# Substitutions in a minibinder against LrpC

The target is the HTH-type transcriptional regulator LrpC.

Target sequence: MPQKAELDRVDRALLAALSKNARASGAALAAEVGVAESTVSLRLRRLQSLGTVKGYRVDVDLASLGVSLQALIAIRLVKHDRSEIDAFRNAVPHLPGVLGVFHVAGAEDYLLHVAARDAEELRQFVLAHLTGHPAVAHTETNLIFEYADGDGWQSLVG

Starting binder: GEEAEYRALFKLLARLPGVDKKKAEEAANRLDAPDILAEAQRAVKKAPDVKTTEEVLAEVQKHKKKAKGEVRRFFELAESVLKLALWDQ

Structure prediction before any mutation:
Amino acid sequence: MPQKAELDRVDRALLAALSKNARASGAALAAEVGVAESTVSLRLRRLQSLGTVKGYRVDVDLASLGVSLQALIAIRLVKHDRSEIDAFRNAVPHLPGVLGVFHVAGAEDYLLHVAARDAEELRQFVLAHLTGHPAVAHTETNLIFEYADGDGWQSLVG
Amino acid sequence: GEEAEYRALFKLLARLPGVDKKKAEEAANRLDAPDILAEAQRAVKKAPDVKTTEEVLAEVQKHKKKAKGEVRRFFELAESVLKLALWDQ
């Protein structure tokens, strides 16, 4: 079995600091955590090589770009065999405006998190990519009226 | 002011058939625009009355043009709910 890396106090403090400000300098991180800058550099490189730090992304306010509508679209597939699910799963994240894809259990098979400029663009997305798709039996579009970030993952790992 | 515009939004959406009047009033008392928008979308998905929906949409659009800030955003969301419902007809 591959060895599983364990995170220590320094690793967790670095992850916490980066969660507040991913552009924090090595000097600022070192001061906050109480270690040398060289330790910060080595630990961050290790956290990236282990896959614990998956990368860095800018968090963009889409409304500032004119993309002010978001929805969760529930999808039920016509066929539930593996090859049909795999084909749909592989294609759907690449559709324009898709922010995320959730394969779920229950009455629906998938939830798509989608962004659009307005209702007309959202309608065209559903028509072009979902209701016209032979594998799709049903869709339900639920507009998102409010979103709030959660407190995140840190309390889960001590 | 802004509170008057929120109450106008609640009153307009409460005209939609299927909107629970008690829930609409509770949302209005709390100025809870997301709550009334969710109620409105649920109501129009079941059995939209096209004429009433079109009338409410026209009023929502009038208020949207005058509204500013966050309350304008809620009128825009209401507009989207109603347009999508009419499209499904």

All structures and outcomes below are computed, so treat them as plausible predictions that no experiment has checked.

## Round 1: Val81Ile/Trp87Leu

Val81Ile/Trp87Leu ranks far worse than the starting design, which remains the template. Binder Val81 originally rests against target Phe145, and Trp87 against target Arg123. With one enlarged and the other shrunk, the binder cannot be placed reliably, and neither substitution can be singled out.

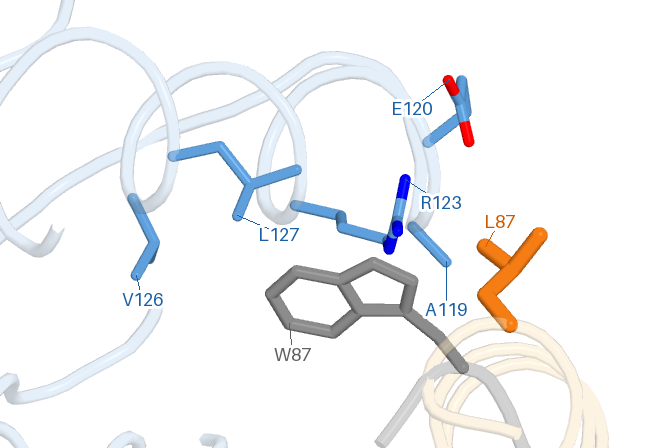
Trp87Leu near target Arg123 and Val126, with the old side chain gray, the new one orange and target residues blue. In every panel, a dashed line is a polar contact in that particular model; the discussion ignores those that don't recur across predictions.

## Round 2: Pro17Lys

Pro17Lys leaves predicted affinity essentially unchanged and is not kept. Neither side chain makes a lasting target contact from this binder loop, which probably explains the indifference.

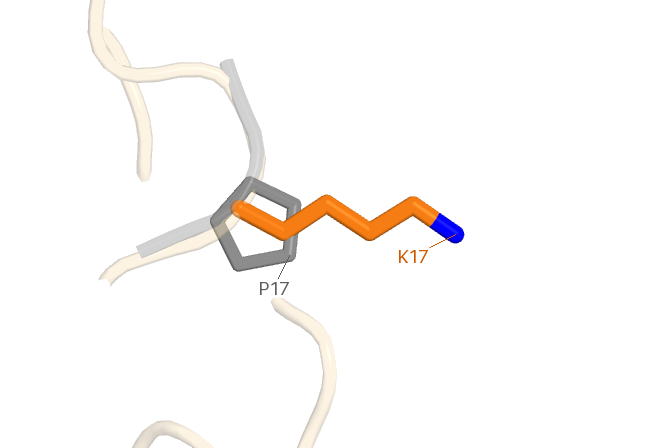
Pro17Lys, with no target residue near enough to draw.

## Round 3: Leu37Phe/Gln41Arg

Leu37Phe/Gln41Arg is predicted to diminish binding sharply. In the template's helix 3, Leu37 touches target Phe145, while Gln41 hydrogen-bonds to the backbone of target Thr141 and Leu143. An amide suits an exposed strand because it both donates and accepts hydrogen bonds. Arginine only donates, and phenylalanine adds bulk, so either might explain why no dependable complex emerges.

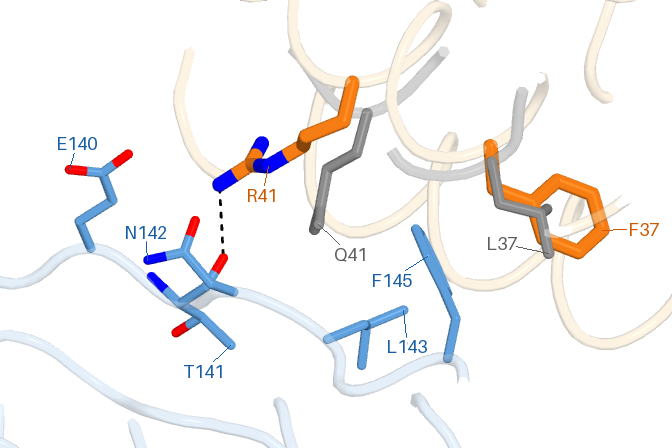
Leu37Phe/Gln41Arg beside target Thr141, Leu143 and Phe145.

## Round 4: Lys45His/Arg73Tyr

Lys45His/Arg73Tyr scores far below the template. Binder Lys45 forms a salt bridge with target Glu140 and hydrogen-bonds to Asn142 and the Thr141 backbone, whereas binder Arg73 only grazes target Phe145. The variant's placement is uncertain. Shorter, mostly neutral histidine probably cannot replace lysine, though the tyrosine may contribute.

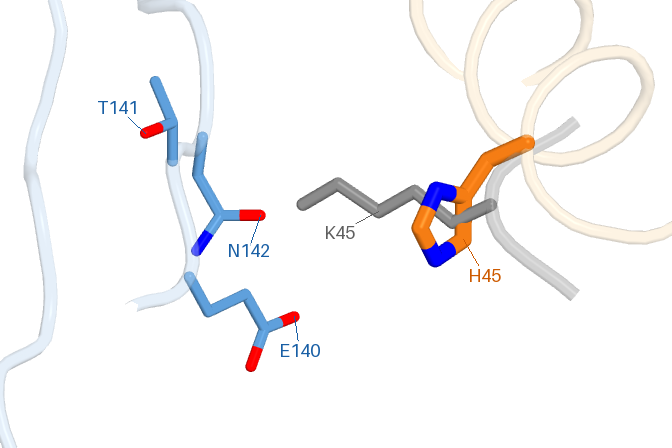
Lys45His facing target Glu140, Thr141 and Asn142.

## Round 5: Leu77Gln

Predicted affinity increases with Leu77Gln, and this variant becomes the template. On binder helix 5, glutamine lies against target Phe145 as leucine did, while binder Gln41 loses its contact with that ring. A polar tip is evidently tolerated here, but the contacts do not explain the gain.

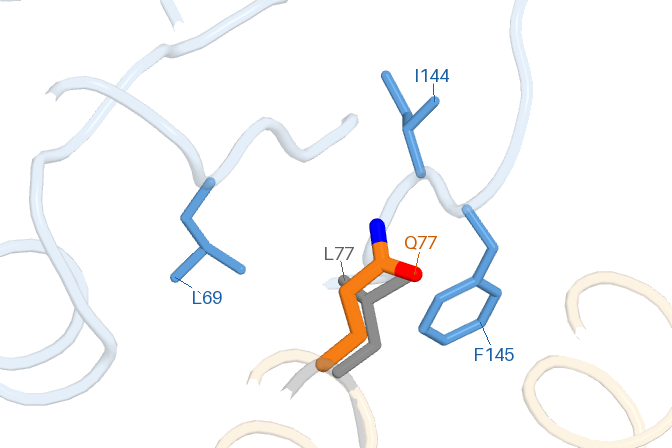
Leu77Gln among target Leu69, Ile144 and Phe145.

## Round 6: Lys45Tyr/Arg73His

The Lys45Tyr/Arg73His variant is expected to be a weaker binder and is dropped. Neither new residue holds a target contact, so the salt bridge to target Glu140 and lysine's hydrogen bonds disappear. This again suggests that Lys45 matters, although position 73 changes too.

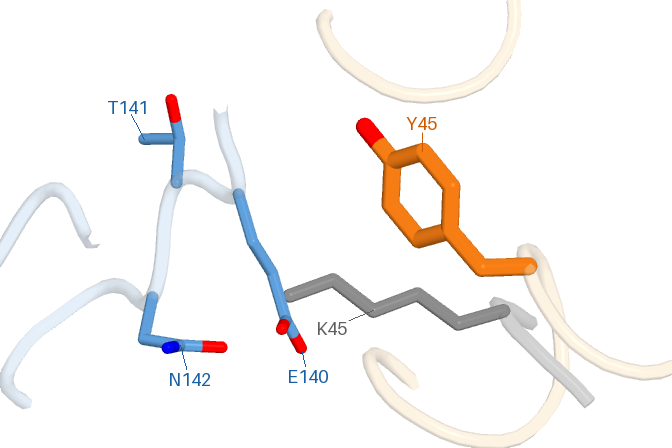
Lys45Tyr opposite target Glu140, Thr141 and Asn142.

## Round 7: Trp87Tyr

Trp87Tyr ranks about level with the template and is not adopted. Both rings lie against target Ala119, Glu120 and Arg123. Tyrosine adds a hydrogen bond to Glu120, which perhaps only repays the cost of displacing water.

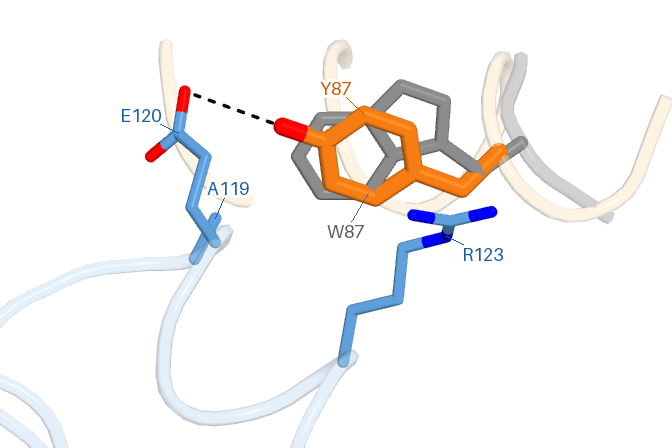
Trp87Tyr beside target Ala119, Glu120 and Arg123.

## Round 8: Pro34His/Glu76Asp

With Pro34His/Glu76Asp, predicted affinity decreases steeply. Binder Pro34 sits against target Phe145 and Glu146, while Glu76 merely brushes target Ser68. Losing proline's compact ring early in helix 3 could hurt, as could aspartate's lower helix propensity, but there is no trustworthy complex to inspect.

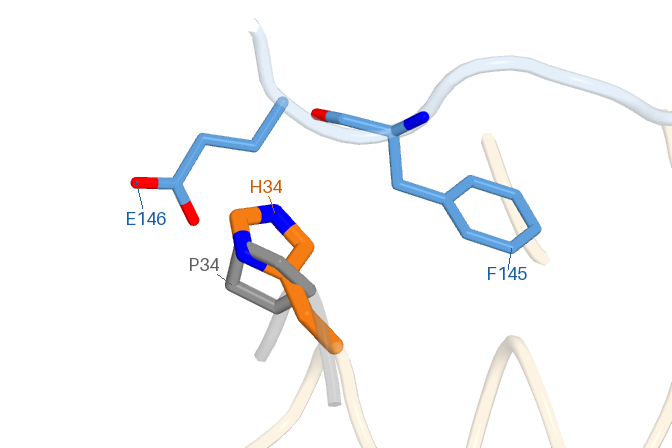
Pro34His next to target Phe145 and Glu146.

## Round 9: Gln41Ser/Leu84Val

Gln41Ser/Leu84Val ranks much worse than the template. Both original residues touch target Leu143, and Gln41 also bonds to the target's backbone. Serine is probably too short to reach the strand, and valine offers less hydrophobic surface. The variant has no convincing binding mode.

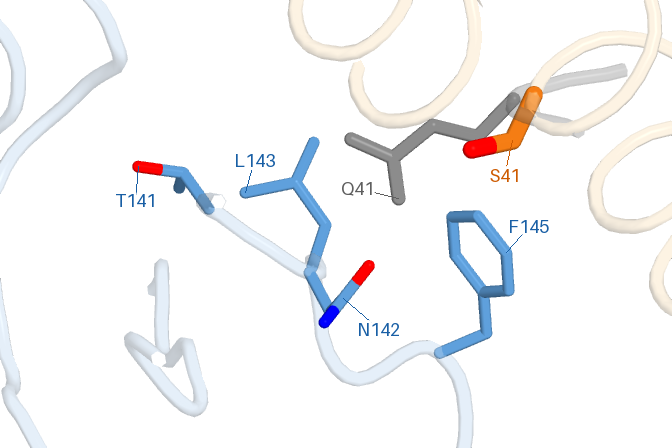
Gln41Ser across from target Thr141, Asn142 and Leu143.

## Round 10: Ser80Ala/Lys83Leu

Ser80Ala/Lys83Leu is predicted to boost binding and is carried forward. Binder Ala80 keeps serine's contact with target Leu69, while Leu83 trades a salt bridge with target Glu120 for packing against Ala119. Elsewhere, binder Gln41 regains target Phe145, and binder Glu76 and Gln77 gain hydrogen bonds to target Ser68 and the Ile144 backbone, respectively. Nonpolar, helix-friendly residues plausibly suit this hydrophobic patch, though the credit belongs to the pair.

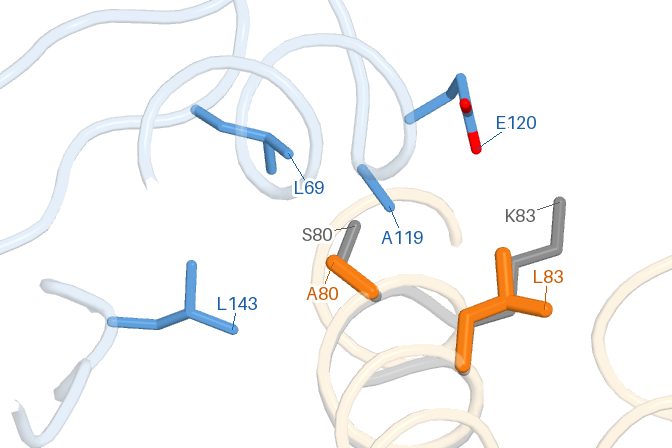
Ser80Ala/Lys83Leu near target Leu69, Ala119 and Glu120.

## Round 11: Val44Leu/Trp87Leu

Val44Leu/Trp87Leu scores above the template and replaces it. Binder position 44 stays off the target, while position 87 leaves target Ala119, Glu120 and Arg123 for Val126, a natural partner for leucine. Binder Glu76 exchanges target Ser68 for Leu69 and the like-charged Asp118, and binder Gln41 and Ala80 lose target Phe145 and Leu69, respectively.

Either substitution could supply the gain. Since Trp87Leu is tolerated here, the setback in round 1 may reflect Val81Ile or the different template.

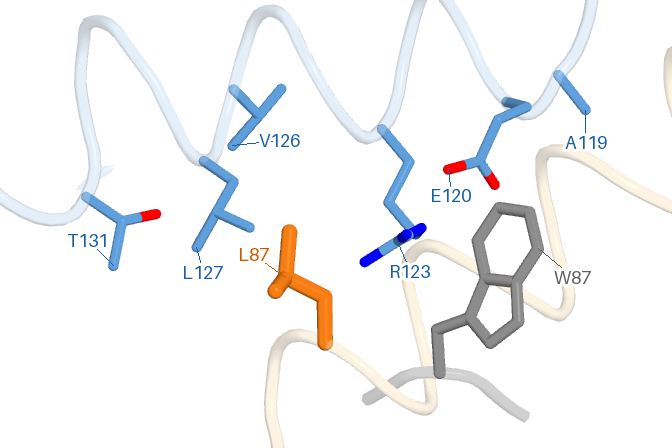
Trp87Leu with target Arg123, Val126 and Leu127.

## Round 12: Val81Leu/Leu84Val

Predicted affinity decreases with Val81Leu/Leu84Val, so the template stands. Binder residue 81 moves from target Phe145 to Leu143, and residue 84 still touches target Thr141. Binder Gln41 and Lys45 each lose a hydrogen bond to the target backbone. New contacts with target Asn142, Glu140 and Leu69 apparently fail to compensate.

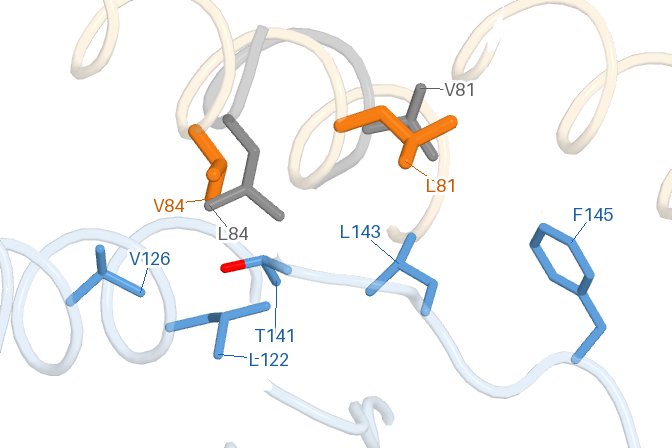
Val81Leu/Leu84Val near target Thr141, Leu143 and Phe145.

## Round 13: Phe74Ile

Phe74Ile ranks worse and is discarded. Neither residue steadily touches the target, and a new contact between binder Val81 and target Leu143 does not explain the decline. The ring may instead support the binder's own fold.

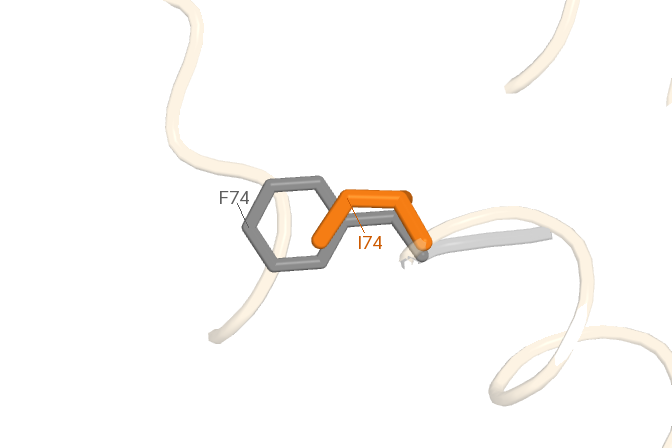
Phe74Ile, with no target residue within drawing range.

## Round 14: Ala80Leu/Leu84Ile

Ala80Leu/Leu84Ile is expected to give a much weaker binder. In the template, Ala80 fits against target Ala119 and Leu143, and Leu84 against target Thr141. The variant cannot be positioned with confidence. Leucine may overfill alanine's space, but this pair alone cannot establish that.

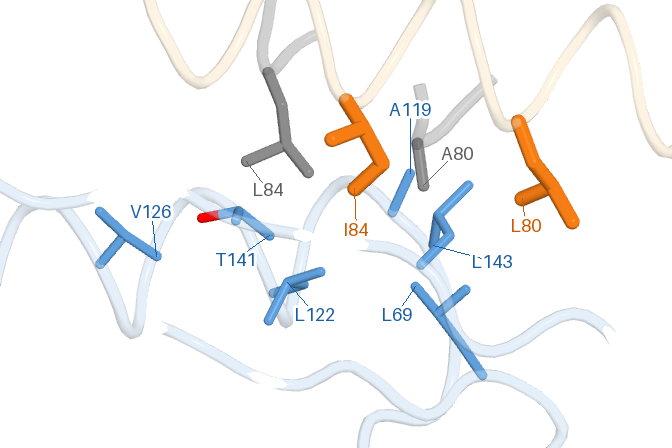
Ala80Leu/Leu84Ile among target Ala119, Thr141 and Leu143.

## Round 15: Glu79Leu/Leu83Phe

Glu79Leu/Leu83Phe scores far below the template. Both binder positions still touch target Ala119, and Phe83 keeps target Arg123 while adding Glu120, so lost contacts are not the explanation. Extra hydrophobic bulk beside charged target residues might be unfavorable.

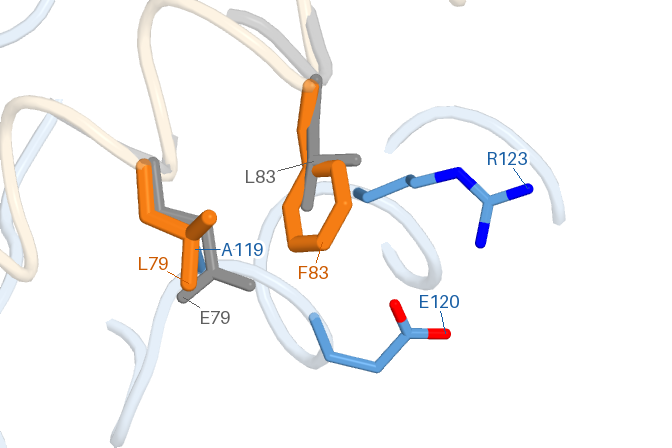
Glu79Leu/Leu83Phe alongside target Ala119, Glu120 and Arg123.

## Round 16: Leu84Ile/Asp88Glu

Leu84Ile/Asp88Glu increases predicted affinity and is kept. Binder Ile84 retains target Thr141 and adds the hydrophobic Leu122 and Val126, while binder Val81 picks up target Leu143. Unlike Asp88, the longer Glu88 reaches the target strand, lying along Thr139, Glu140 and Thr141 and hydrogen-bonding to both threonines and the Thr141 backbone.

Both substitutions may help. Isoleucine's fit here also points toward Ala80Leu as the likelier problem in round 14.

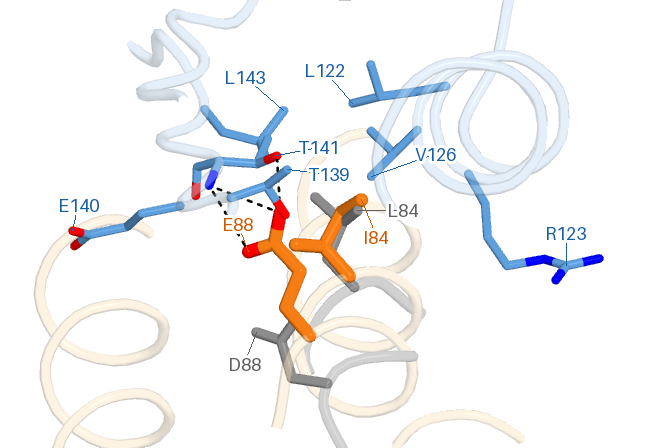
Leu84Ile/Asp88Glu with target Leu122, Val126, Thr139 and Thr141.

## The resulting design and what the predictions favor

The best design comes from round 16. It carries Val44Leu/Leu77Gln/Ser80Ala/Lys83Leu/Leu84Ile/Trp87Leu/Asp88Glu, ranks far better than the start and has a confidently predicted interface.

Final binder: GEEAEYRALFKLLARLPGVDKKKAEEAANRLDAPDILAEAQRALKKAPDVKTTEEVLAEVQKHKKKAKGEVRRFFEQAEAVLLIALLEQ

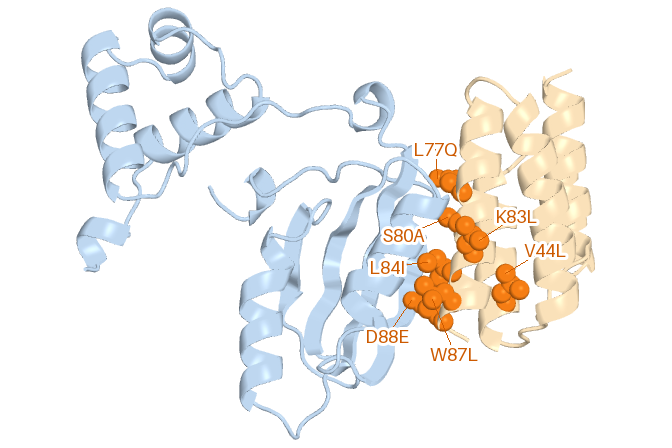
The final complex, with the target pale blue, the binder pale orange and side chains that differ from the start as orange spheres.

The predictions favor long polar side chains along the target strand from Thr139 to Leu143. Binder Gln41 bonds to its backbone, Lys45 pairs with target Glu140, and Glu88 reaches the threonines. Around target Phe145 and Glu146, they favor retaining binder Pro34, Leu37, Ala38 and Val81, with glutamine preferred over leucine at 77.

Against the target helix from Ala119 to Leu127, the preferred binder surface is aliphatic: a small Ala80, followed by Leu83, Ile84 and Leu87.

The predictions disfavor replacing binder Gln41 or Lys45, enlarging positions 80 or 81, shrinking 84 to valine, and combining Leu79 with Phe83, although all these warnings come from paired substitutions. They also favor keeping Phe74 over isoleucine, even though it makes no lasting contact with the target.